The nanobody covered a largely hydrophobic surface of a bacterial SRPBCC family protein, made up of β-strands, helices and the loops beside them.

Target sequence: MFEIRKTMHIPQPPARVYAAARQVEKFPEVLPNLDSARVLEDEGNGSLITEWTATLKVGPMSKKIVWTERDIWNEAELSCRFELVKGDMKVYHGNWAFIEQDGGTQVQLNVDFELGIPMLGPMVNSIANQVMEQNCDELLEGLKAIAAQEAGSAG

Starting nanobody: QVKLQQSGGGLVQPGGSLRLSCAASESIASILATGWYRQAPGNQRELVATITSDGSTEYADSVKGRFTISRDNAKNTVYLQMNNLEPGDTAVYYCNLLNFGFPGSFLDYWGQGTQVTVSS

In silico complex, binder last:
């Protein structure tokens, strides 16, 4: 199992960054490899079932990926816990936290995941972790972009 | 979809050699990791050898010094040269192409399997 722990500073108030992160449908607009994201079901009490689609391209090869998550948003805490409902990963869950810091927000993104591929060697495990860390960095940059757009609109 | 066609297996005496081939239907030049796994009856599939896009290699301890993995990007083929074979090497051998992508996703392709039997 791999553990990814990332932070990013976003110069907007935590409530705005939280609201930006909850607008999952905007992430495809800022992340080129993400094709769509949408809410399939509102389960109540901040719990949403979301469907995500992406295209993984390597040279002339590509694969369309679809997965669904349960994203449990907590407005009082300005946090989200998420977990895989359906997809290729053996383990995929994590959380977002939006903490006031230095006149803006420290965003914390924590992801735990496990591939369903048996007996990965240390070299392949290192590559998988590196790629997933980069993907998380791109997700955080996307959030920063969405939050910047919302600040302009709200202003 | 990428298809992997394996060849080169068979029956061999202890101490003998075999060369396994795994030909991909698409370019493998940008695939991050390709490798060989094996599975004997009643056992879990285990990693035998891996080669990355930059040419780095990794081997299971049980085959180190006897097996050599290589790839020919021009032929879209991964090879496993197996020397000094032992009865414990008897298994179905599978080739694999592996890449990773956006969170929640990965791309993997497996060959159909090739039986290697080392007579006792």
């Amino acid at each position: 199992m791999f553990e990814i722990r990332k932070t990013m500073h976003i110069p907007q108030p935590p409530a705005r960054v939280y609201a930006a992160a909850r607008q999952v449908e905007k992430f495809p607009e800022v992340l080129p490899n993400l094709d769509s994201a949408r809410v399939l079901e509102d389960e109540g009490n901040g719990s949403l079932i979301t469907e995500w689609t992406a295209t993984l391209k390597v040279g002339p090869m590509s694969k369309k990926i679809v997965w669904t998550e349960r994203d449990i948003w907590n407005e009082a805490e300005l946090s989200c816990r998420f977990e895989l409902v359906k997809g290729d990963m053996k383990v995929y869950h994590g959380n977002w936290a939006f903490i006031e810091q230095d006149g803006g927000t420290q965003v914390q993104l924590n992801v735990d995941f496990e591939l369903g591929i048996p007996m990965l060697g240390p070299m392949v495990n290192s590559i998988a972790n590196q790629v997933m860390e980069q993907n998380c960095d791109e997700l955080l940059e996307g959030l920063k972009a969405i939050a910047a757009q919302e600040a302009g609109s709200a202003g | 979809q990428v298809k992997l066609q394996q060849s080169g297996g068979g029956l061999v005496q202890p101490g003998g050699s075999l060369r396994l081939s795994c030909a991909a239907s698409e370019s493998i030049a940008s695939i991050l990791a390709t490798g060989w796994y094996r599975q004997a009856p009643g056992n879990q599939r285990e990693l035998v050898a891996t080669i990355t896009s930059d040419g780095s290699t990794e081997y299971a301890d049980s085959v180190k010094g006897r097996f050599t993995i290589s790839r020919d990007n021009a032929k879209n083929t991964v090879y496993l040269q197996m020397n000094n074979l032992e009865p414990g090497d008897t298994a179905v051998y599978y080739c694999n192409l592996l890449n990773f992508g956006f969170p929640g996703s990965f791309l993997d392709y497996w060959g159909q399997g090739t039986q290697v039997t080392v007579s006792s």

All structures and binding outcomes here were computed by a model rather than measured. Numbering is sequential along each chain, with no antibody scheme. Each mutant carried one binder change and was compared with the reference, the best design up to that point.

## Mutant 1: L107W

With L107W, predicted binding held about steady. In CDR3, Leu107 lay against the target's Leu56 and Lys63, and tryptophan also reached Met61 and Ser62. A hydrogen bond from binder Ser30 disappeared, possibly offsetting that gain. Leucine stayed.

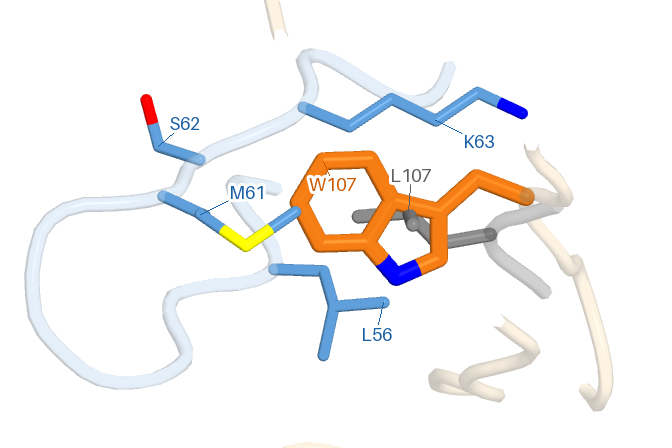
L107W beside target Leu56, Met61, Ser62 and Lys63, with the old side chain gray, the new one orange and target residues blue. Only one of the repeated predictions is pictured each time, with dashes for its possible hydrogen bonds; a bond that most other predictions lack is treated as absent in the text.

## Mutant 2: L107T

With L107T, the complex was predicted to be less stable. No reliable pose emerged, so the new contacts are unknown. Short, polar threonine may cover the target's Leu56 less well than leucine or tryptophan.

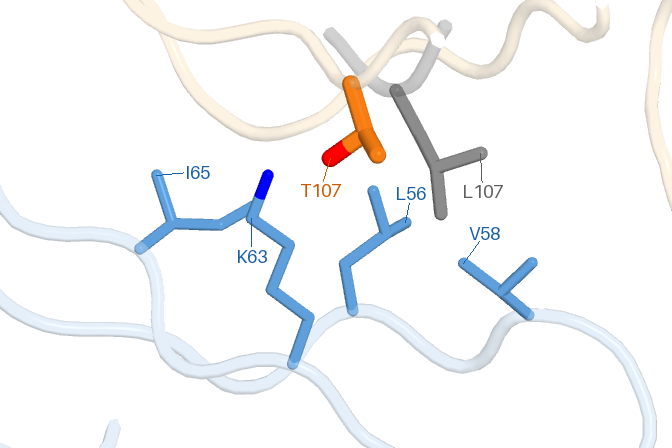
L107T with target Leu56, Val58, Lys63 and Ile65.

## Mutant 3: G104P

G104P was predicted to enhance affinity greatly. Gly104 in CDR3 had only grazed the target, whereas proline nestled against its Trp67, Met89 and Tyr92. The ring probably both filled hydrophobic space and stiffened the loop. Binder framework residues Tyr37 and Arg45 also gained contact with target Pro118. This became the reference.

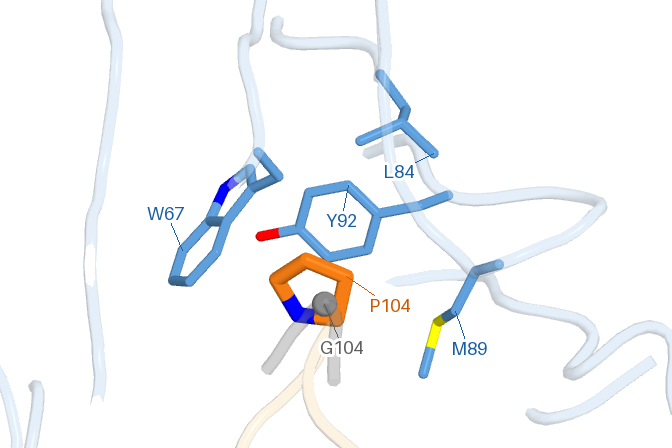
G104P among target Trp67, Leu84, Met89 and Tyr92.

## Mutant 4: T52I

Judged against that reference, T52I improved modelled binding. Thr52 in CDR2 had touched the target's Met123 and Ile127; isoleucine kept only Met123, though its nonpolar side chain may suit methionine better. Elsewhere, binder Asp108 formed a salt bridge with target Lys63, so the benefit may have been partly indirect. The reference now carried G104P and T52I.

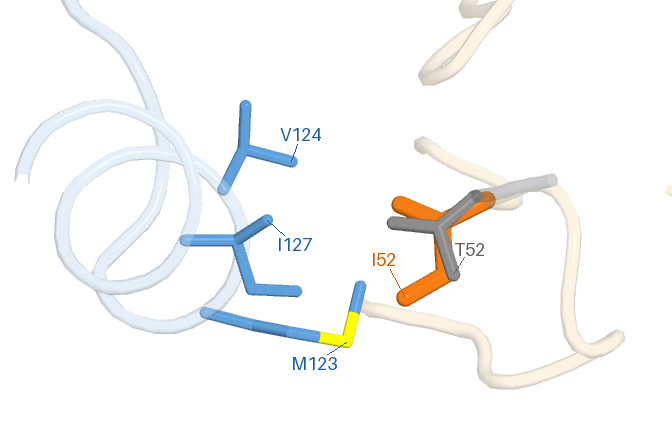
T52I near target Met123, Val124 and Ile127.

## Mutant 5: L97G

With L97G applied, predicted binding was reduced. Leu97 in CDR3 had rested on the target's Met61, and glycine made no lasting contact. The salt bridge to target Lys63 also vanished, perhaps because the loop's base loosened.

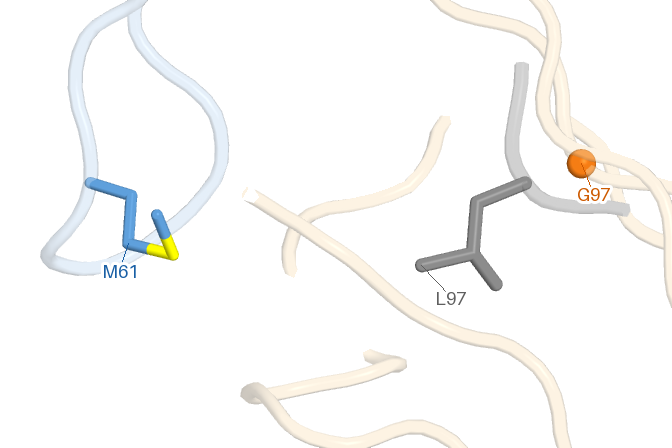
L97G beside target Met61.

## Mutant 6: F100L

With F100L, computed binding weakened sharply. Phe100 in CDR3 spanned the target's Leu115, Leu120, Val124, Ala128 and Met132. Leucine kept Leu115 and Ala128 and picked up Val131, but lost the rest. This broad hydrophobic patch seemed to need the larger ring.

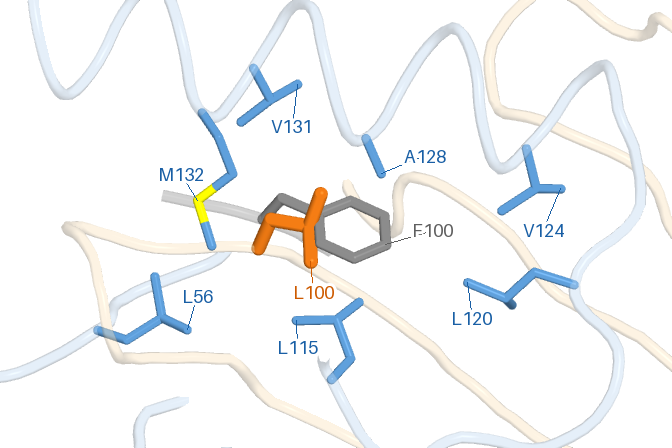
F100L among target Leu115, Leu120, Val124, Ala128, Val131 and Met132.

## Mutant 7: F106M

Once the binder acquired F106M, the modelled complex was less stable. Phe106 in CDR3 covered the target's Leu115 and Ile117, while methionine held only Ile117. A slim, flexible chain probably could not replace the flat aromatic face.

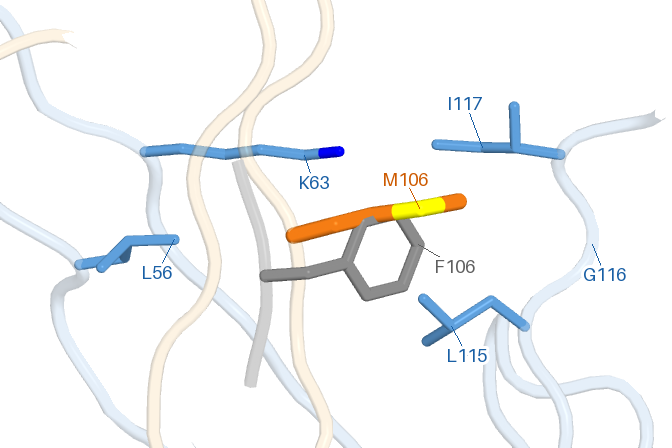
F106M near target Leu115, Gly116 and Ile117.

## Mutant 8: S30I

S30I was predicted to reduce affinity considerably. Ser30 in CDR1 touched the target's Val58; isoleucine kept that and added Gly59, while binder Glu26 lost target Met61. The contacts hardly explain so large a drop, although a branched side chain might have crowded this edge.

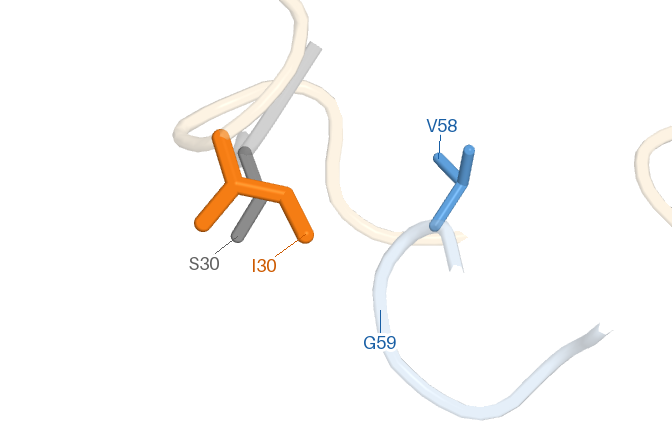
S30I beside target Val58 and Gly59.

## Mutant 9: D108E

Relative to the reference, D108E diminished predicted binding. Asp108 in CDR3 paired with the target's Lys63 and touched Ile117. Glutamate retained Ile117 but lost the salt bridge despite having the same charge, which suggests that its extra length misplaced the carboxylate.

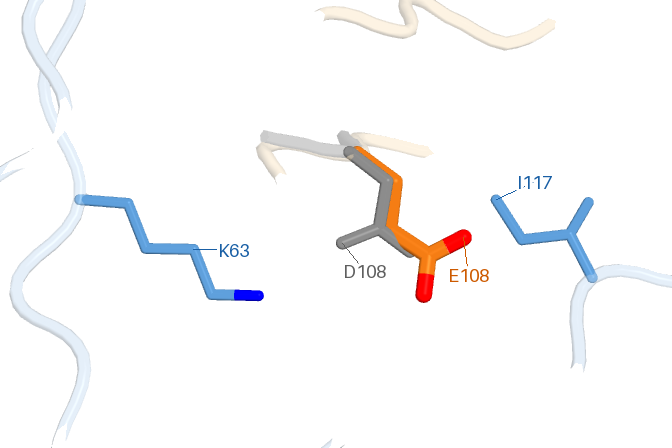
D108E with target Lys63 and Ile117.

## Mutant 10: E58L

With E58L in place, expected binding was greatly reduced. Glu58 in CDR2 lay along the target's Gly121, Pro122 and Met123 and hydrogen-bonded to the Met123 backbone. Leucine merely touched Met123. Backbone NH groups near the start of a helix often welcome a carboxylate, and leucine offers them no partner.

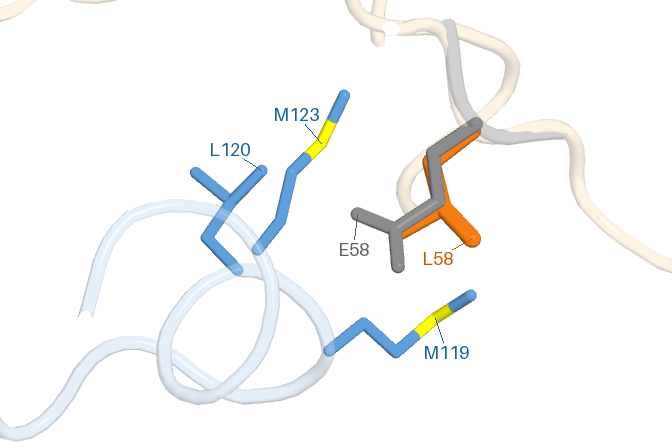
E58L near target Met119, Leu120 and Met123, with the old binder laid onto the new pose.

## Mutant 11: Y109Q

With Y109Q, modelled binding weakened. Tyr109 in CDR3 leaned on the target's Met61 and hydrogen-bonded to the Ser62 backbone. Glutamine sustained neither interaction, and binder Leu97 also lost Met61. The ring probably provided packing while positioning the hydrogen bond.

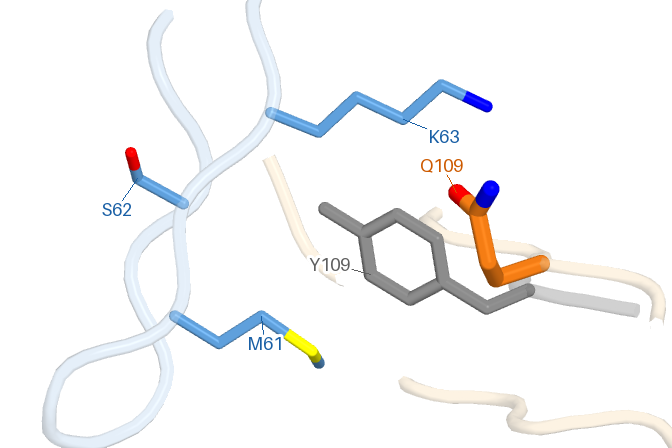
Y109Q near target Met61, Ser62 and Lys63.

## Mutant 12: G101F

With G101F, the complex was predicted to be far less stable. The backbone of Gly101 in CDR3 had hydrogen-bonded to the target's Asn135. Phenylalanine reached target Leu56 and Ile65, but that bond disappeared and neighbouring contacts shifted. The added bulk probably forced the loop to rearrange.

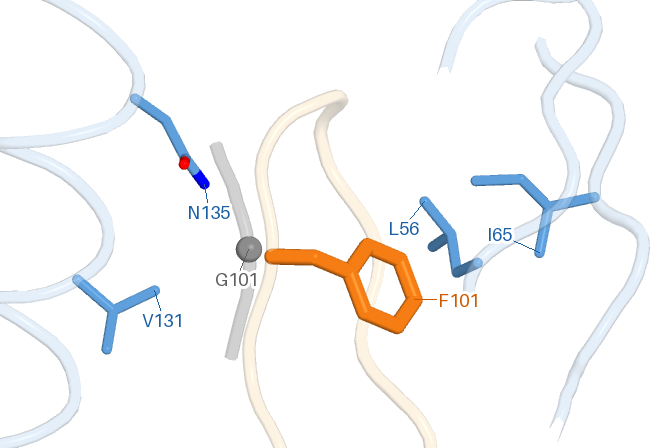
G101F among target Leu56, Ile65, Val131 and Asn135.

## Mutant 13: F106Q

F106Q was predicted to lower affinity steeply. Glutamine gave up the target's Leu115 and Ile117 for contact with Asp88 and a hydrogen bond to the Gly116 backbone. Taken with the milder methionine result, this suggested that hydrophobic coverage mattered more here than a new polar bond.

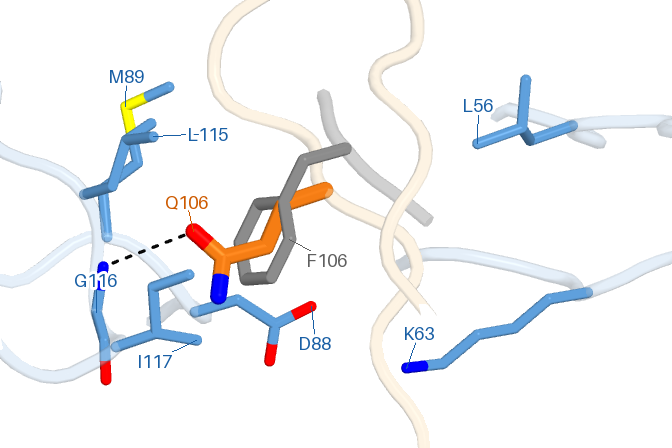
F106Q near target Asp88, Leu115, Gly116 and Ile117.

## Mutant 14: L107N

Against the reference, L107N gave much poorer computed binding. Leu107 by now touched the target's Leu56, Met61, Ser62 and Lys63. Asparagine kept Leu56 and hydrogen-bonded to Lys63, but lost Met61 and Ser62. Like threonine earlier, it was probably too small and polar.

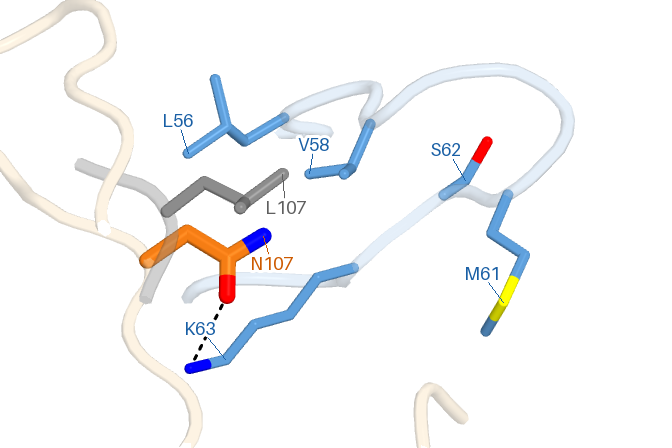
L107N with target Leu56, Met61, Ser62 and Lys63.

## Mutant 15: P104G

With the reversion P104G applied, predicted binding fell a long way. Glycine traded proline's packing on target Trp67, Met89 and Tyr92 for a backbone hydrogen bond with target Asp88. The binder framework also let go of target Pro118, reversing the earlier gain and supporting the idea that proline helped seat the whole nanobody.

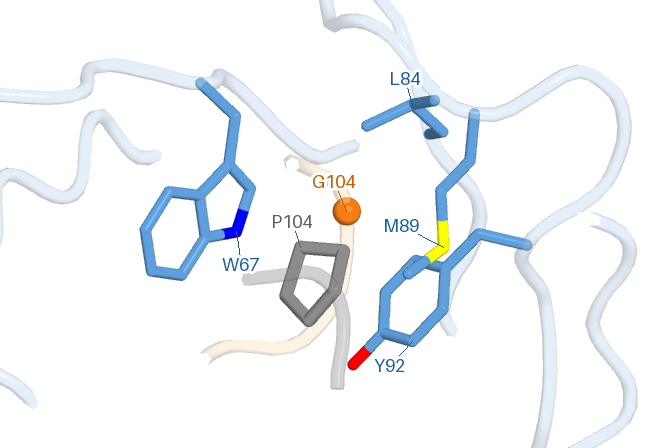
P104G among target Trp67, Leu84, Met89 and Tyr92.

## Mutant 16: P103N

With P103N, modelled binding weakened severely. Pro103 in CDR3 had sat against the target's Phe113, Met132 and Cys136. The mutant had no trustworthy pose, so any explanation is tentative, but a more flexible, polar residue would be a poor match for that hydrophobic spot.

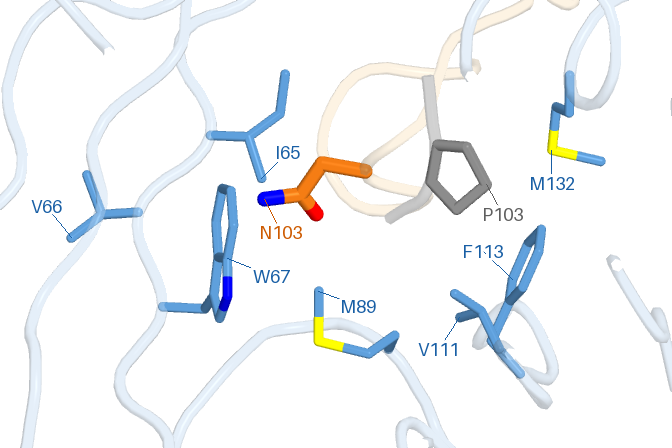
P103N near target Trp67, Phe113 and Met132, with the mutant laid onto the earlier design's pose.

## Mutant 17: S27G

When the binder took on S27G, the predicted complex was less stable. Ser27 in CDR1 rested on the target's Pro60, which glycine scarcely brushed. Losing that small contact, or making CDR1 more flexible, could account for the decline.

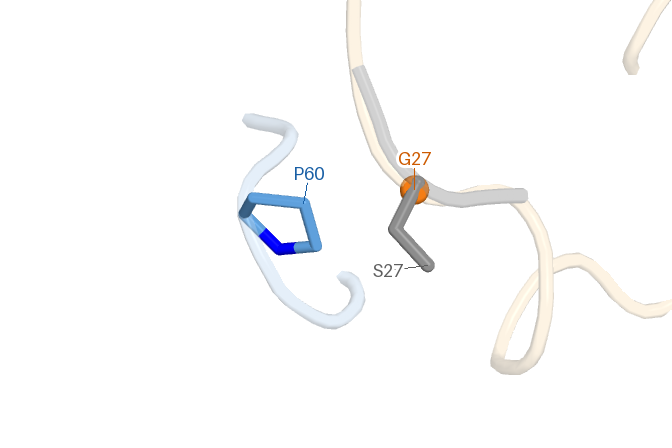
S27G beside target Pro60.

## Mutant 18: D108Q

D108Q was predicted to reduce affinity. Neutral glutamine lost the salt bridge to the target's Lys63 and only skimmed Ile117. Together with the glutamate result, this suggested that aspartate's short reach mattered alongside its charge.

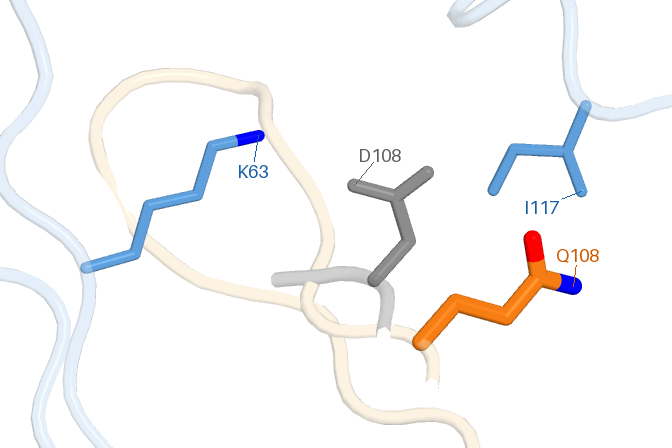
D108Q with target Lys63 and Ile117.

## What the target wants

The best design was Mutant 4, carrying G104P and T52I. It was predicted to bind far better than the starting nanobody, though confidence in its modelled interface was only moderate.

Final sequence: QVKLQQSGGGLVQPGGSLRLSCAASESIASILATGWYRQAPGNQRELVATIISDGSTEYADSVKGRFTISRDNAKNTVYLQMNNLEPGDTAVYYCNLLNFGFPPSFLDYWGQGTQVTVSS

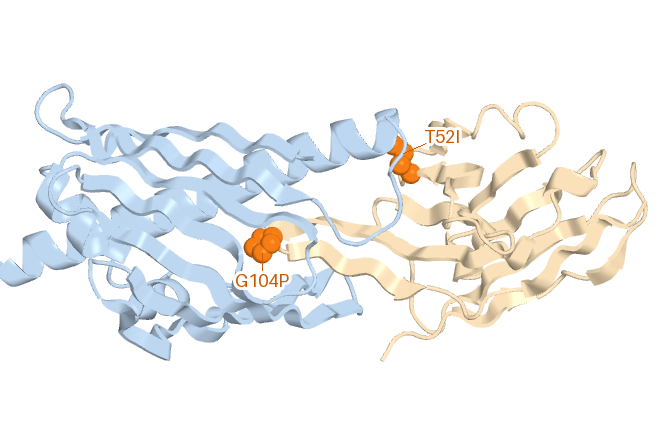
The final complex, with the target pale blue, the binder pale orange and the side chains that differ from the start as orange spheres.

The predictions favored a firmly shaped, hydrophobic CDR3. That meant aromatic rings at binder positions 100 and 106 around target Leu115, proline at 103 against target Phe113, and proline at 104 against target Trp67, Met89 and Tyr92. Binder Leu97, Tyr109 and a large hydrophobic residue at 107 covered the area around target Met61. In CDR2, isoleucine was preferred to threonine beside target Met123.

The favored polar contacts were specific: binder Glu58 to the target's Met123 backbone, Asp108 to its Lys63, and the Gly101 backbone to its Asn135. In CDR1, serine did better than the alternatives tried at 27 and 30.

The predictions argued against shrinking the hydrophobic anchors, trading their packing for hydrogen bonds, lengthening or neutralizing binder Asp108, replacing Glu58 with a nonpolar residue, and adding bulk at binder positions 30 or 101.